Scientist: How does a binder grip a patch where greasy side chains and exposed backbone sit among charged residues? That is the problem on archaeal elongation factor 1-beta.

The target: MGQVLLTFEIMPNGLEVDLDTMRKGVETKISGFCKIEQVEIKPIAFGLKALMMNIVVEDEEGMMDRVEAEIGSVEGVQSARVFALNKI

The starting nanobody: QVQLQESGGGVVGPGGSLRLACAFSGRISEIRGRAWFRQTPGEERDFVAAIFGEFDLISYGDFVEGRFTITRDNAKNTVNLQMNFLKPEDTADYYCAAHVQEKPYKSKDYWGQGTQVTVSS

The two are predicted to dock like this:
């Protein structure tokens, strides 16, 4: 059973959301079952920034949907989507 | 690949209202964000308003102070900017923009030609 590296794009609810605070909330929510490899704040468009988060999970059915749901439950997060996926 | 055409600019007195529209055509299914910017001669473009993403995340520039409202009409493939309580400092060329995400790591912005808004006493 292998592992998967997921790159998530995590969008805030608005420009006023403190992305460092949002990042810590996401990390707290998922660190119990994911390994977080890298986190970046990247400009997306029109002054809007997002978190780009690389996480490693077990390659199990429904794991991507689970991680998406957990990240989406964090205060300040409007959406999370898988930006890229790589088996490792 | 995406064409943008602004309309609705004009001349109004202080405190007046204008409604700008931007029509999108071409490969519009790849548009991820839609925005308005403005520019006065000799200055950089100022962010006015945007609608971004699948859930229409809306944001405004600080100077808007609740006076402008951005809306999207998916049936007509337009985005509109309702501008109320206009001030002389709102005088500028107003540009619409589209952010297109072609691939995870490849995106491009498209810009309209602009529509002039003049607020004069």
């Amino acid at each position: 059973m292998g592992q998967v590296l997921l790159t998530f794009e995590i969008m805030p609810n608005g420009l006023e959301v403190d992305l460092d605070t949002m990042r810590k909330g996401v990390e707290t929510k998922i660190s119990g079952f994911c390994k977080i490899e890298q986190v970046e704040i990247k400009p997306i468009a029109f002054g809007l920034k997002a978190l780009m988060m690389n996480i490693v999970v077990e390659d199990e059915e429904g794991m991507m949907d689970r991680v998406e749901a957990e990240i989406g439950s964090v205060e300040g997060v409007q959406s999370a989507r898988v930006f890229a996926l790589n088996k490792i | 690949q995406v064409q943008l055409q602004e309309s609705g600019g004009g001349v109004v007195g202080p405190g007046g209202s204008l409604r700008l529209a931007c029509a999108f055509s071409g490969r519009i299914s790849e548009i991820r964000g839609r925005a308005w910017f403005r520019q006065t001669p000799g200055e950089e473009r100022d962010f006015v308003a945007a609608i971004f993403g699948e859930f229409d995340l809306i944001s405004y520039g600080d100077f808007v102070e609740g006076r402008f409202t951005i809306t999207r009409d998916n049936a007509k493939n337009t985005v509109n900017l309702q501008m109320n309580f206009l001030k002389p400092e709102d005088t500028a060329d107003y540009y619409c923009a589209a952010h297109v995400q072609e691939k995870p790591y490849k995106s491009k912005d498209y810009w309209g030609q602009g529509t002039q808004v003049t607020v004069s006493s």

Colleague: It must cover nonpolar surface without stranding polar groups. Every structure and shift in binding here comes from computation, not measurement. Numbering is sequential along each chain, not an antibody scheme.

Scientist: What if the binder changes glycine 33 to isoleucine and phenylalanine 55 to leucine?

Colleague: Gly33 grazes target Phe46, and Phe55 rests on target Gln78. Predicted binding is weaker, so the start remains the reference, the design each mutant builds on. No reliable pose emerges to explain why.

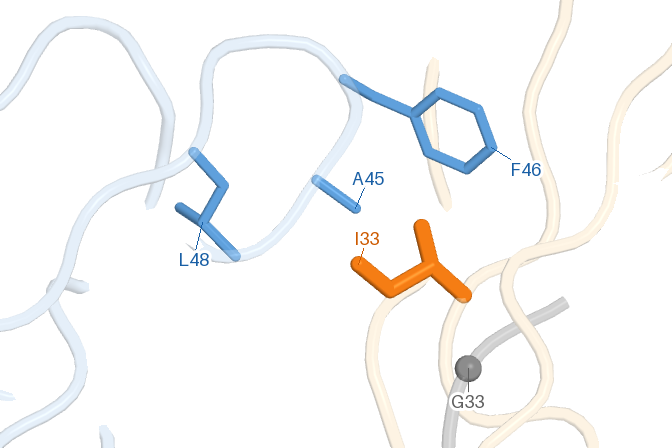
Glycine 33 to isoleucine near target Ala45, Phe46 and Leu48, with old in gray, new in orange and target in blue. The close-ups each come from a single predicted structure, whose polar contacts are dashed; the description keeps to bonds found in a majority of the models.

Scientist: And arginine 34 to aspartate with phenylalanine 55 to tyrosine?

Colleague: Arg34 skims target Phe46, while Phe55 meets target Gln78. Predicted binding is stronger, making this the reference. The binder shifts, and Tyr55 lies against target Met11 with a backbone hydrogen bond to target Gln78. Binder Glu54 gains a salt bridge to target Arg81; binder Arg32 leaves that like charge but loses its bridge to target Glu9. Better charge pairing may contribute.

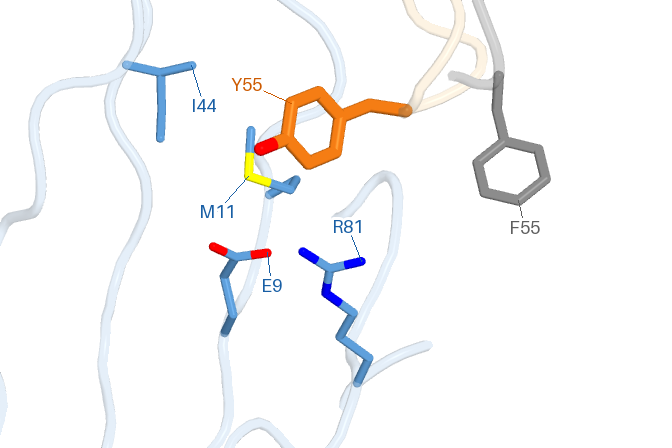
Phenylalanine 55 to tyrosine near target Glu9, Met11 and Arg81, with the old binder overlaid on the new pose.

Scientist: What about phenylalanine 52 to tryptophan and leucine 57 to isoleucine?

Colleague: In CDR2, Phe52 contacts target Ala45, Phe46 and Leu48, and Leu57 contacts target Asn13. The pair is predicted to boost binding and is kept. Trp52 adds target Leu15 and a hydrogen bond to Ala45's backbone, plausibly through the ring NH that phenylalanine lacks. Ile57 nestles against target Met11, Leu48 and Gln78. Either change could be responsible.

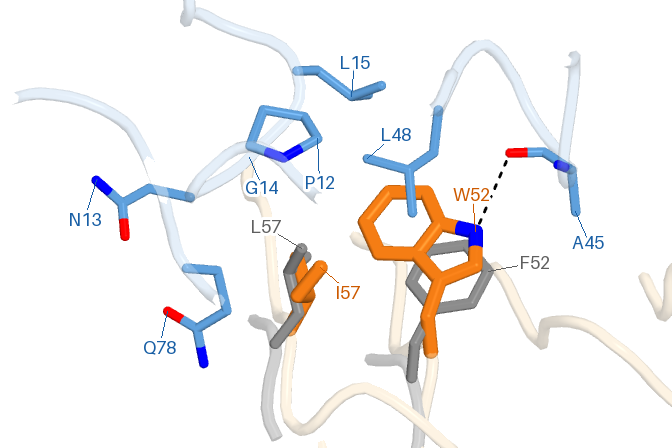
Phenylalanine 52 to tryptophan and leucine 57 to isoleucine near target Leu15, Ala45, Leu48 and Gln78.

Scientist: Tyrosine 55 to threonine with isoleucine 57 to arginine?

Colleague: Tyr55 now covers target Glu9 and shares target Met11 with Ile57. Predicted binding is much weaker, with no dependable pose. Removing a ring and bringing charge to a greasy spot may both hurt.

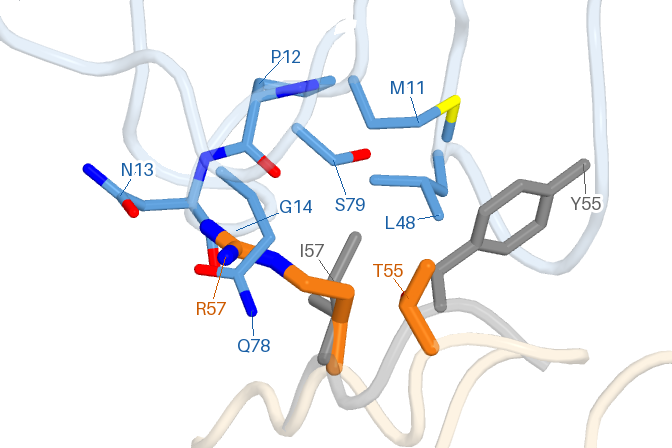
Tyrosine 55 to threonine and isoleucine 57 to arginine, overlaid on the reference pose near target Met11 and Gln78.

Scientist: How about glutamate 54 to leucine and tyrosine 55 to leucine?

Colleague: Glu54 only brushes target Arg81 in this reference; Tyr55 meets target Glu9, Met11 and Gln78. These changes are predicted to diminish binding sharply. The mutant has no clear placement, and leucine may poorly replace the broad ring.

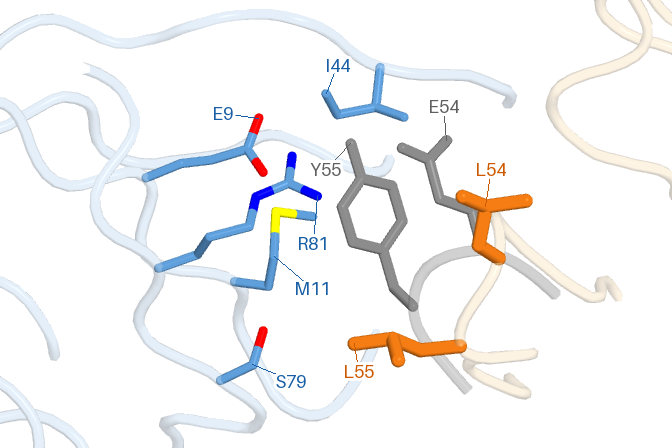
Glutamate 54 to leucine and tyrosine 55 to leucine, overlaid on the reference pose near target Glu9, Met11 and Arg81.

Scientist: Aspartate 34 to glutamate, plus isoleucine 57 to valine?

Colleague: Asp34 hardly reaches target Phe46, while Ile57 sits against target Met11, Leu48 and Gln78. Predicted binding is far weaker. The pose is uncertain, but valine may be too short to fill that space.

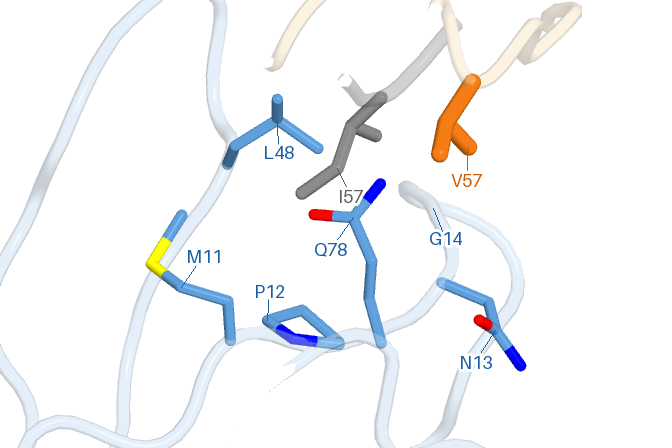
Isoleucine 57 to valine near target Met11, Leu48 and Gln78.

Scientist: And glycine 33 to histidine with isoleucine 57 to valine?

Colleague: Gly33 lightly touches target Ala45 and Phe46, and Ile57 has those same partners. Again, predicted binding is much weaker. His33 presses on target Ile44, Ala45 and Phe46, while Val57 merely grazes target Gln78 and Ser79. The pose shifts, and binder Trp52 and Tyr55 lose their hydrogen bonds, perhaps through added bulk at one position and lost reach at the other.

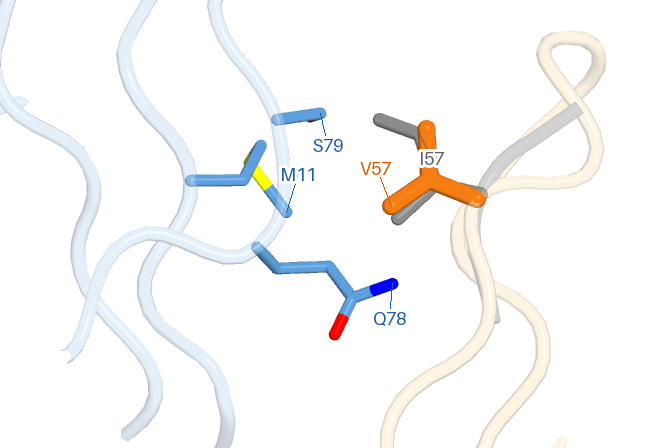
Isoleucine 57 to valine near target Met11, Gln78 and Ser79, with the old binder overlaid on the new pose.

Scientist: What of glycine 33 to alanine and aspartate 109 to tyrosine?

Colleague: Both old residues skim target Phe46. This mutant's predicted binding is stronger, and it becomes the reference. Ala33 and CDR3's Tyr109 both settle against Phe46, and Tyr109 hydrogen-bonds to its backbone, though binder Ile57 loses target Leu48. Enclosing Phe46 more fully probably helps, but the credit cannot be divided.

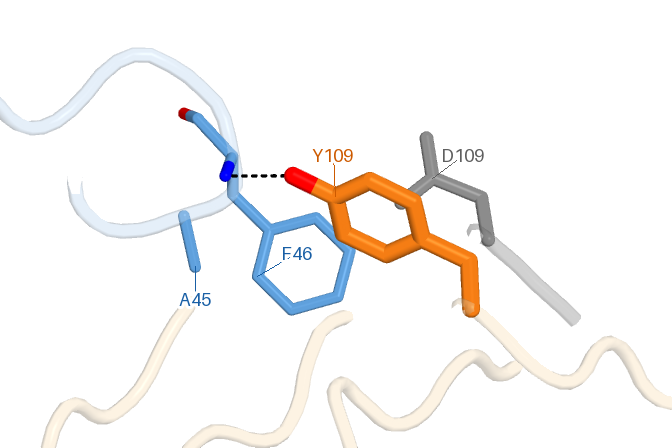
Aspartate 109 to tyrosine beside target Ala45 and Phe46.

Scientist: Tyrosine 55 to leucine with isoleucine 57 to methionine?

Colleague: Tyr55 now hydrogen-bonds to target Glu9, and both residues contact target Met11 and Gln78. The pair is predicted to diminish binding greatly. Leu55 keeps only Met11, while Met57 moves to target Asn13 and Leu48. Hydrogen bonds from binder positions 55, 56 and 59 vanish, suggesting that greasy contact alone is insufficient.

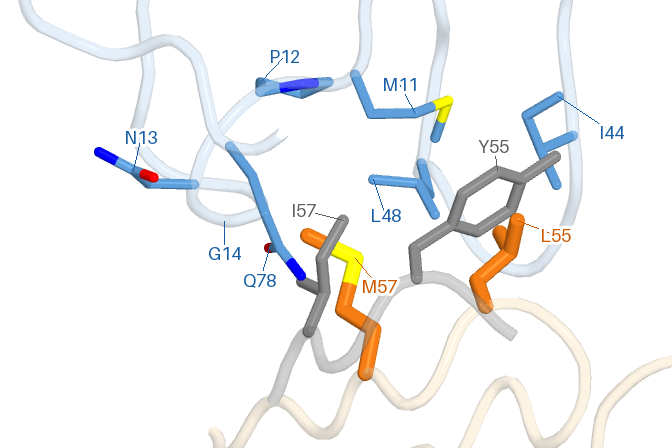
Tyrosine 55 to leucine and isoleucine 57 to methionine near target Met11, Asn13, Leu48 and Gln78.

Scientist: How do alanine 97 to phenylalanine and histidine 99 to phenylalanine fare?

Colleague: Both CDR3 residues touch target Phe46, and His99 also meets target Ala45. Predicted binding is far weaker, without a trustworthy pose. The new rings may crowd the space Phe46 occupies.

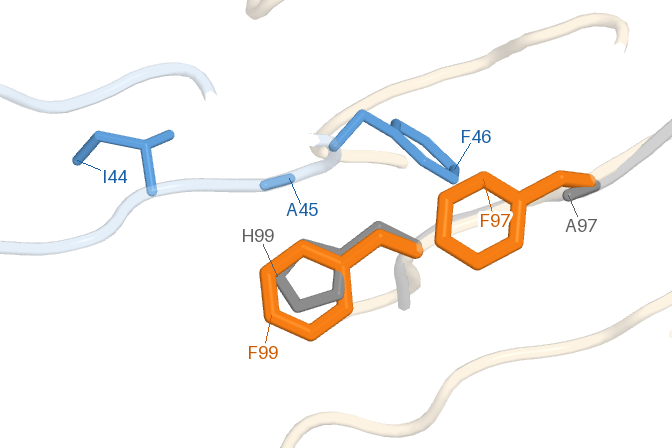
Alanine 97 to phenylalanine and histidine 99 to phenylalanine, overlaid on the reference pose near target Ala45 and Phe46.

Scientist: Arginine 32 to leucine and glutamate 102 to proline?

Colleague: Neither has a lasting target contact. Predicted binding is weaker. Their replacements have none either, so contacts do not explain it.

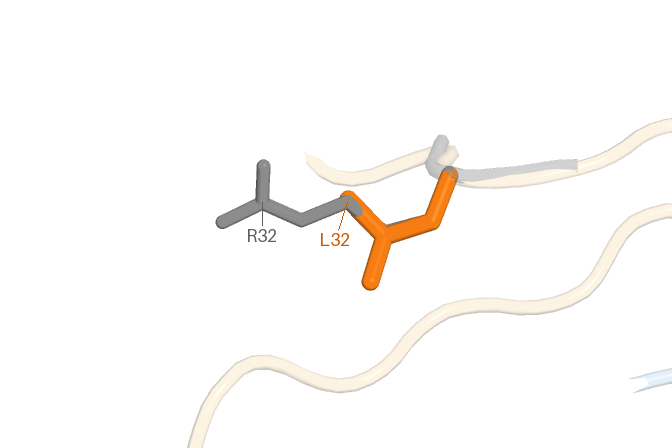
Arginine 32 to leucine, with no target residue close enough to draw.

Scientist: What about serine 59 to glutamine with alanine 98 to proline?

Colleague: Ser59 touches target Leu15 and hydrogen-bonds to its backbone; Ala98 grazes target Phe46. Predicted binding is much weaker, with the pose unresolved. Glutamine may be too long for that bond, or proline may distort the binder's backbone.

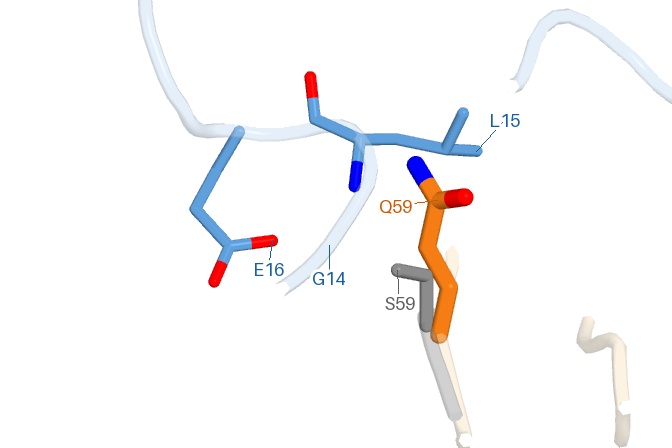
Serine 59 to glutamine, overlaid on the reference pose near target Gly14, Leu15 and Glu16.

Scientist: Aspartate 34 to glutamate with glutamine 101 to alanine?

Colleague: Asp34 brushes target Phe46, and Gln101 has no consistent target partner. Predicted binding is essentially unchanged, so the reference stays. Contacts are similar too. Glu34 thus seems tolerable, which implicates Val57 in their earlier pairing.

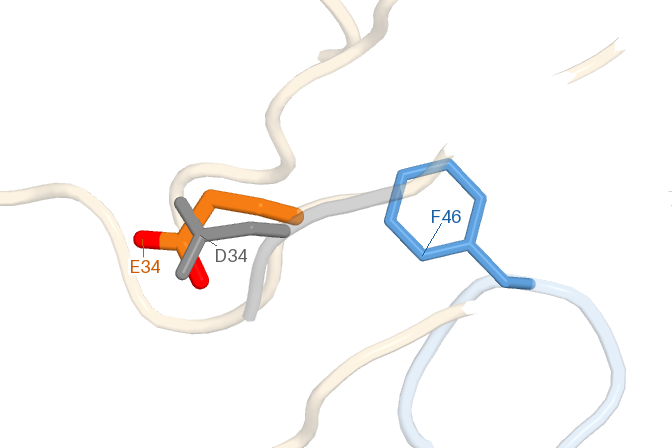
Aspartate 34 to glutamate beside target Phe46.

Scientist: And tyrosine 55 to aspartate with isoleucine 57 to serine?

Colleague: The originals cover target Glu9, Met11 and Gln78. This is predicted to diminish binding severely, and no firm pose appears. Small polar residues probably leave Met11 uncovered, and aspartate may repel Glu9.

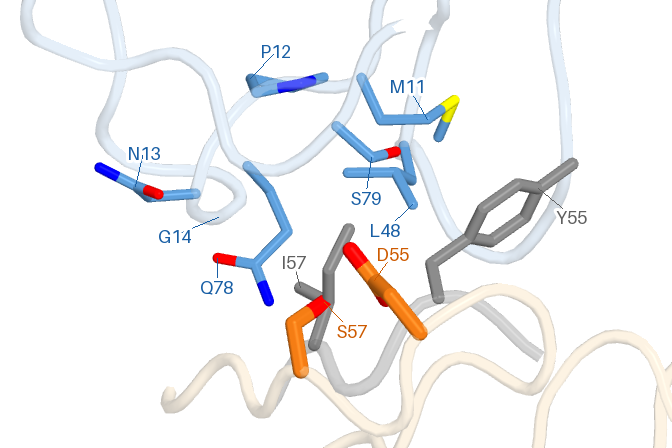
Tyrosine 55 to aspartate and isoleucine 57 to serine, overlaid on the reference pose near target Met11 and Gln78.

Scientist: Aspartate 34 to arginine, plus serine 59 to isoleucine?

Colleague: Asp34 skims target Phe46, and Ser59 bonds to target Leu15's backbone. Predicted binding is far weaker, with no convincing placement. Isoleucine lacks serine's hydroxyl, a possible cause, though restoring arginine could also matter.

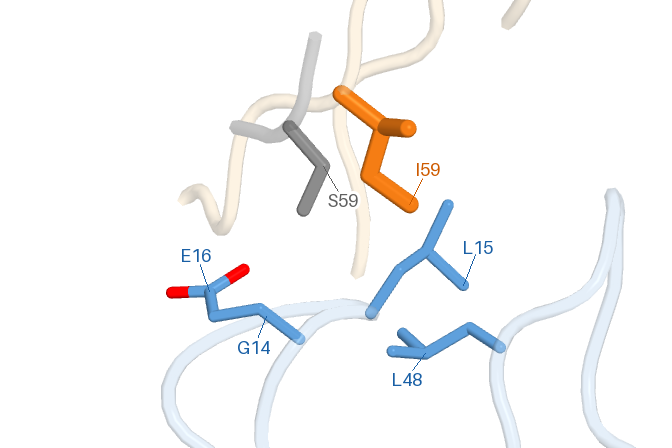
Serine 59 to isoleucine near target Leu15, Glu16 and Leu48.

Scientist: Tyrosine 55 to arginine with isoleucine 57 to serine?

Colleague: Tyr55 bonds to target Glu9 and, with Ile57, covers target Met11. Predicted binding is much weaker, and the pose is unclear. Any attraction between arginine and Glu9 apparently cannot offset the lost packing.

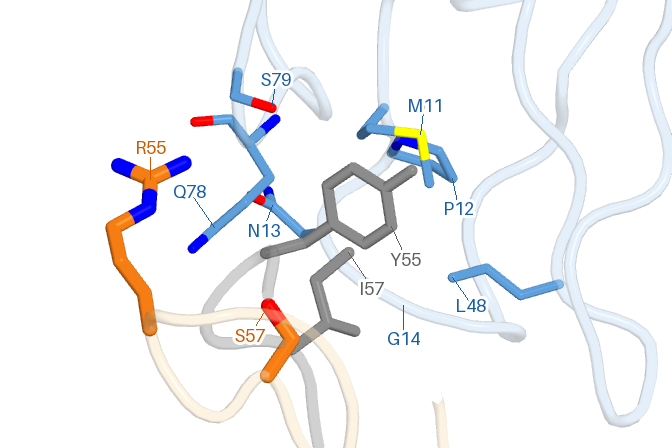
Tyrosine 55 to arginine and isoleucine 57 to serine, overlaid on the reference pose near target Met11 and Gln78.

Scientist: Which design comes out best?

Colleague: The one carrying Ala33, Asp34, Trp52, Tyr55, Ile57 and Tyr109. Its predicted binding is far stronger than the start's, with a confidently modelled interface.

Its sequence: QVQLQESGGGVVGPGGSLRLACAFSGRISEIRADAWFRQTPGEERDFVAAIWGEYDIISYGDFVEGRFTITRDNAKNTVNLQMNFLKPEDTADYYCAAHVQEKPYKSKYYWGQGTQVTVSS

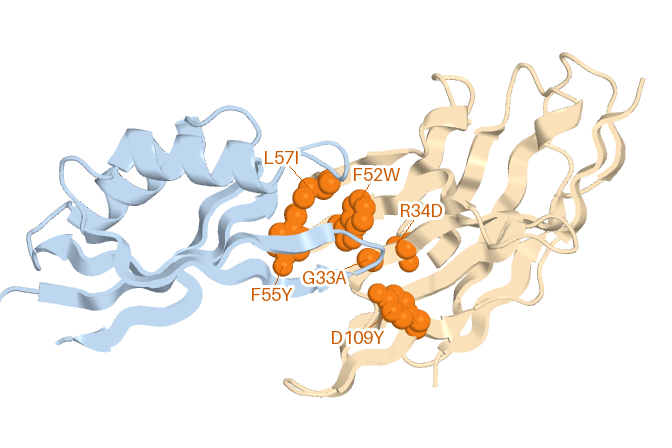
The final complex, with target pale blue, binder pale orange and changed side chains as orange spheres.

Scientist: So what does this target want?

Colleague: The predictions favor a pocket around target Phe46, built from the binder's small Ala33, Ala35 and Ala97 and the rings of Phe37, Trp52, His99 and Tyr109. They favor aromatics that also hydrogen-bond: Trp52 and Tyr109 to target backbone, and Tyr55 to target Glu9. Binder Ile57 suits target Met11 and Gln78, while small, polar Ser59 joins Phe47 against target Leu15.

Because the changes come in pairs, individual roles remain inferences. Still, the predictions argue against bulk at binder positions 33, 59 and 97, against replacing Tyr55, and against anything shorter or more polar at 57.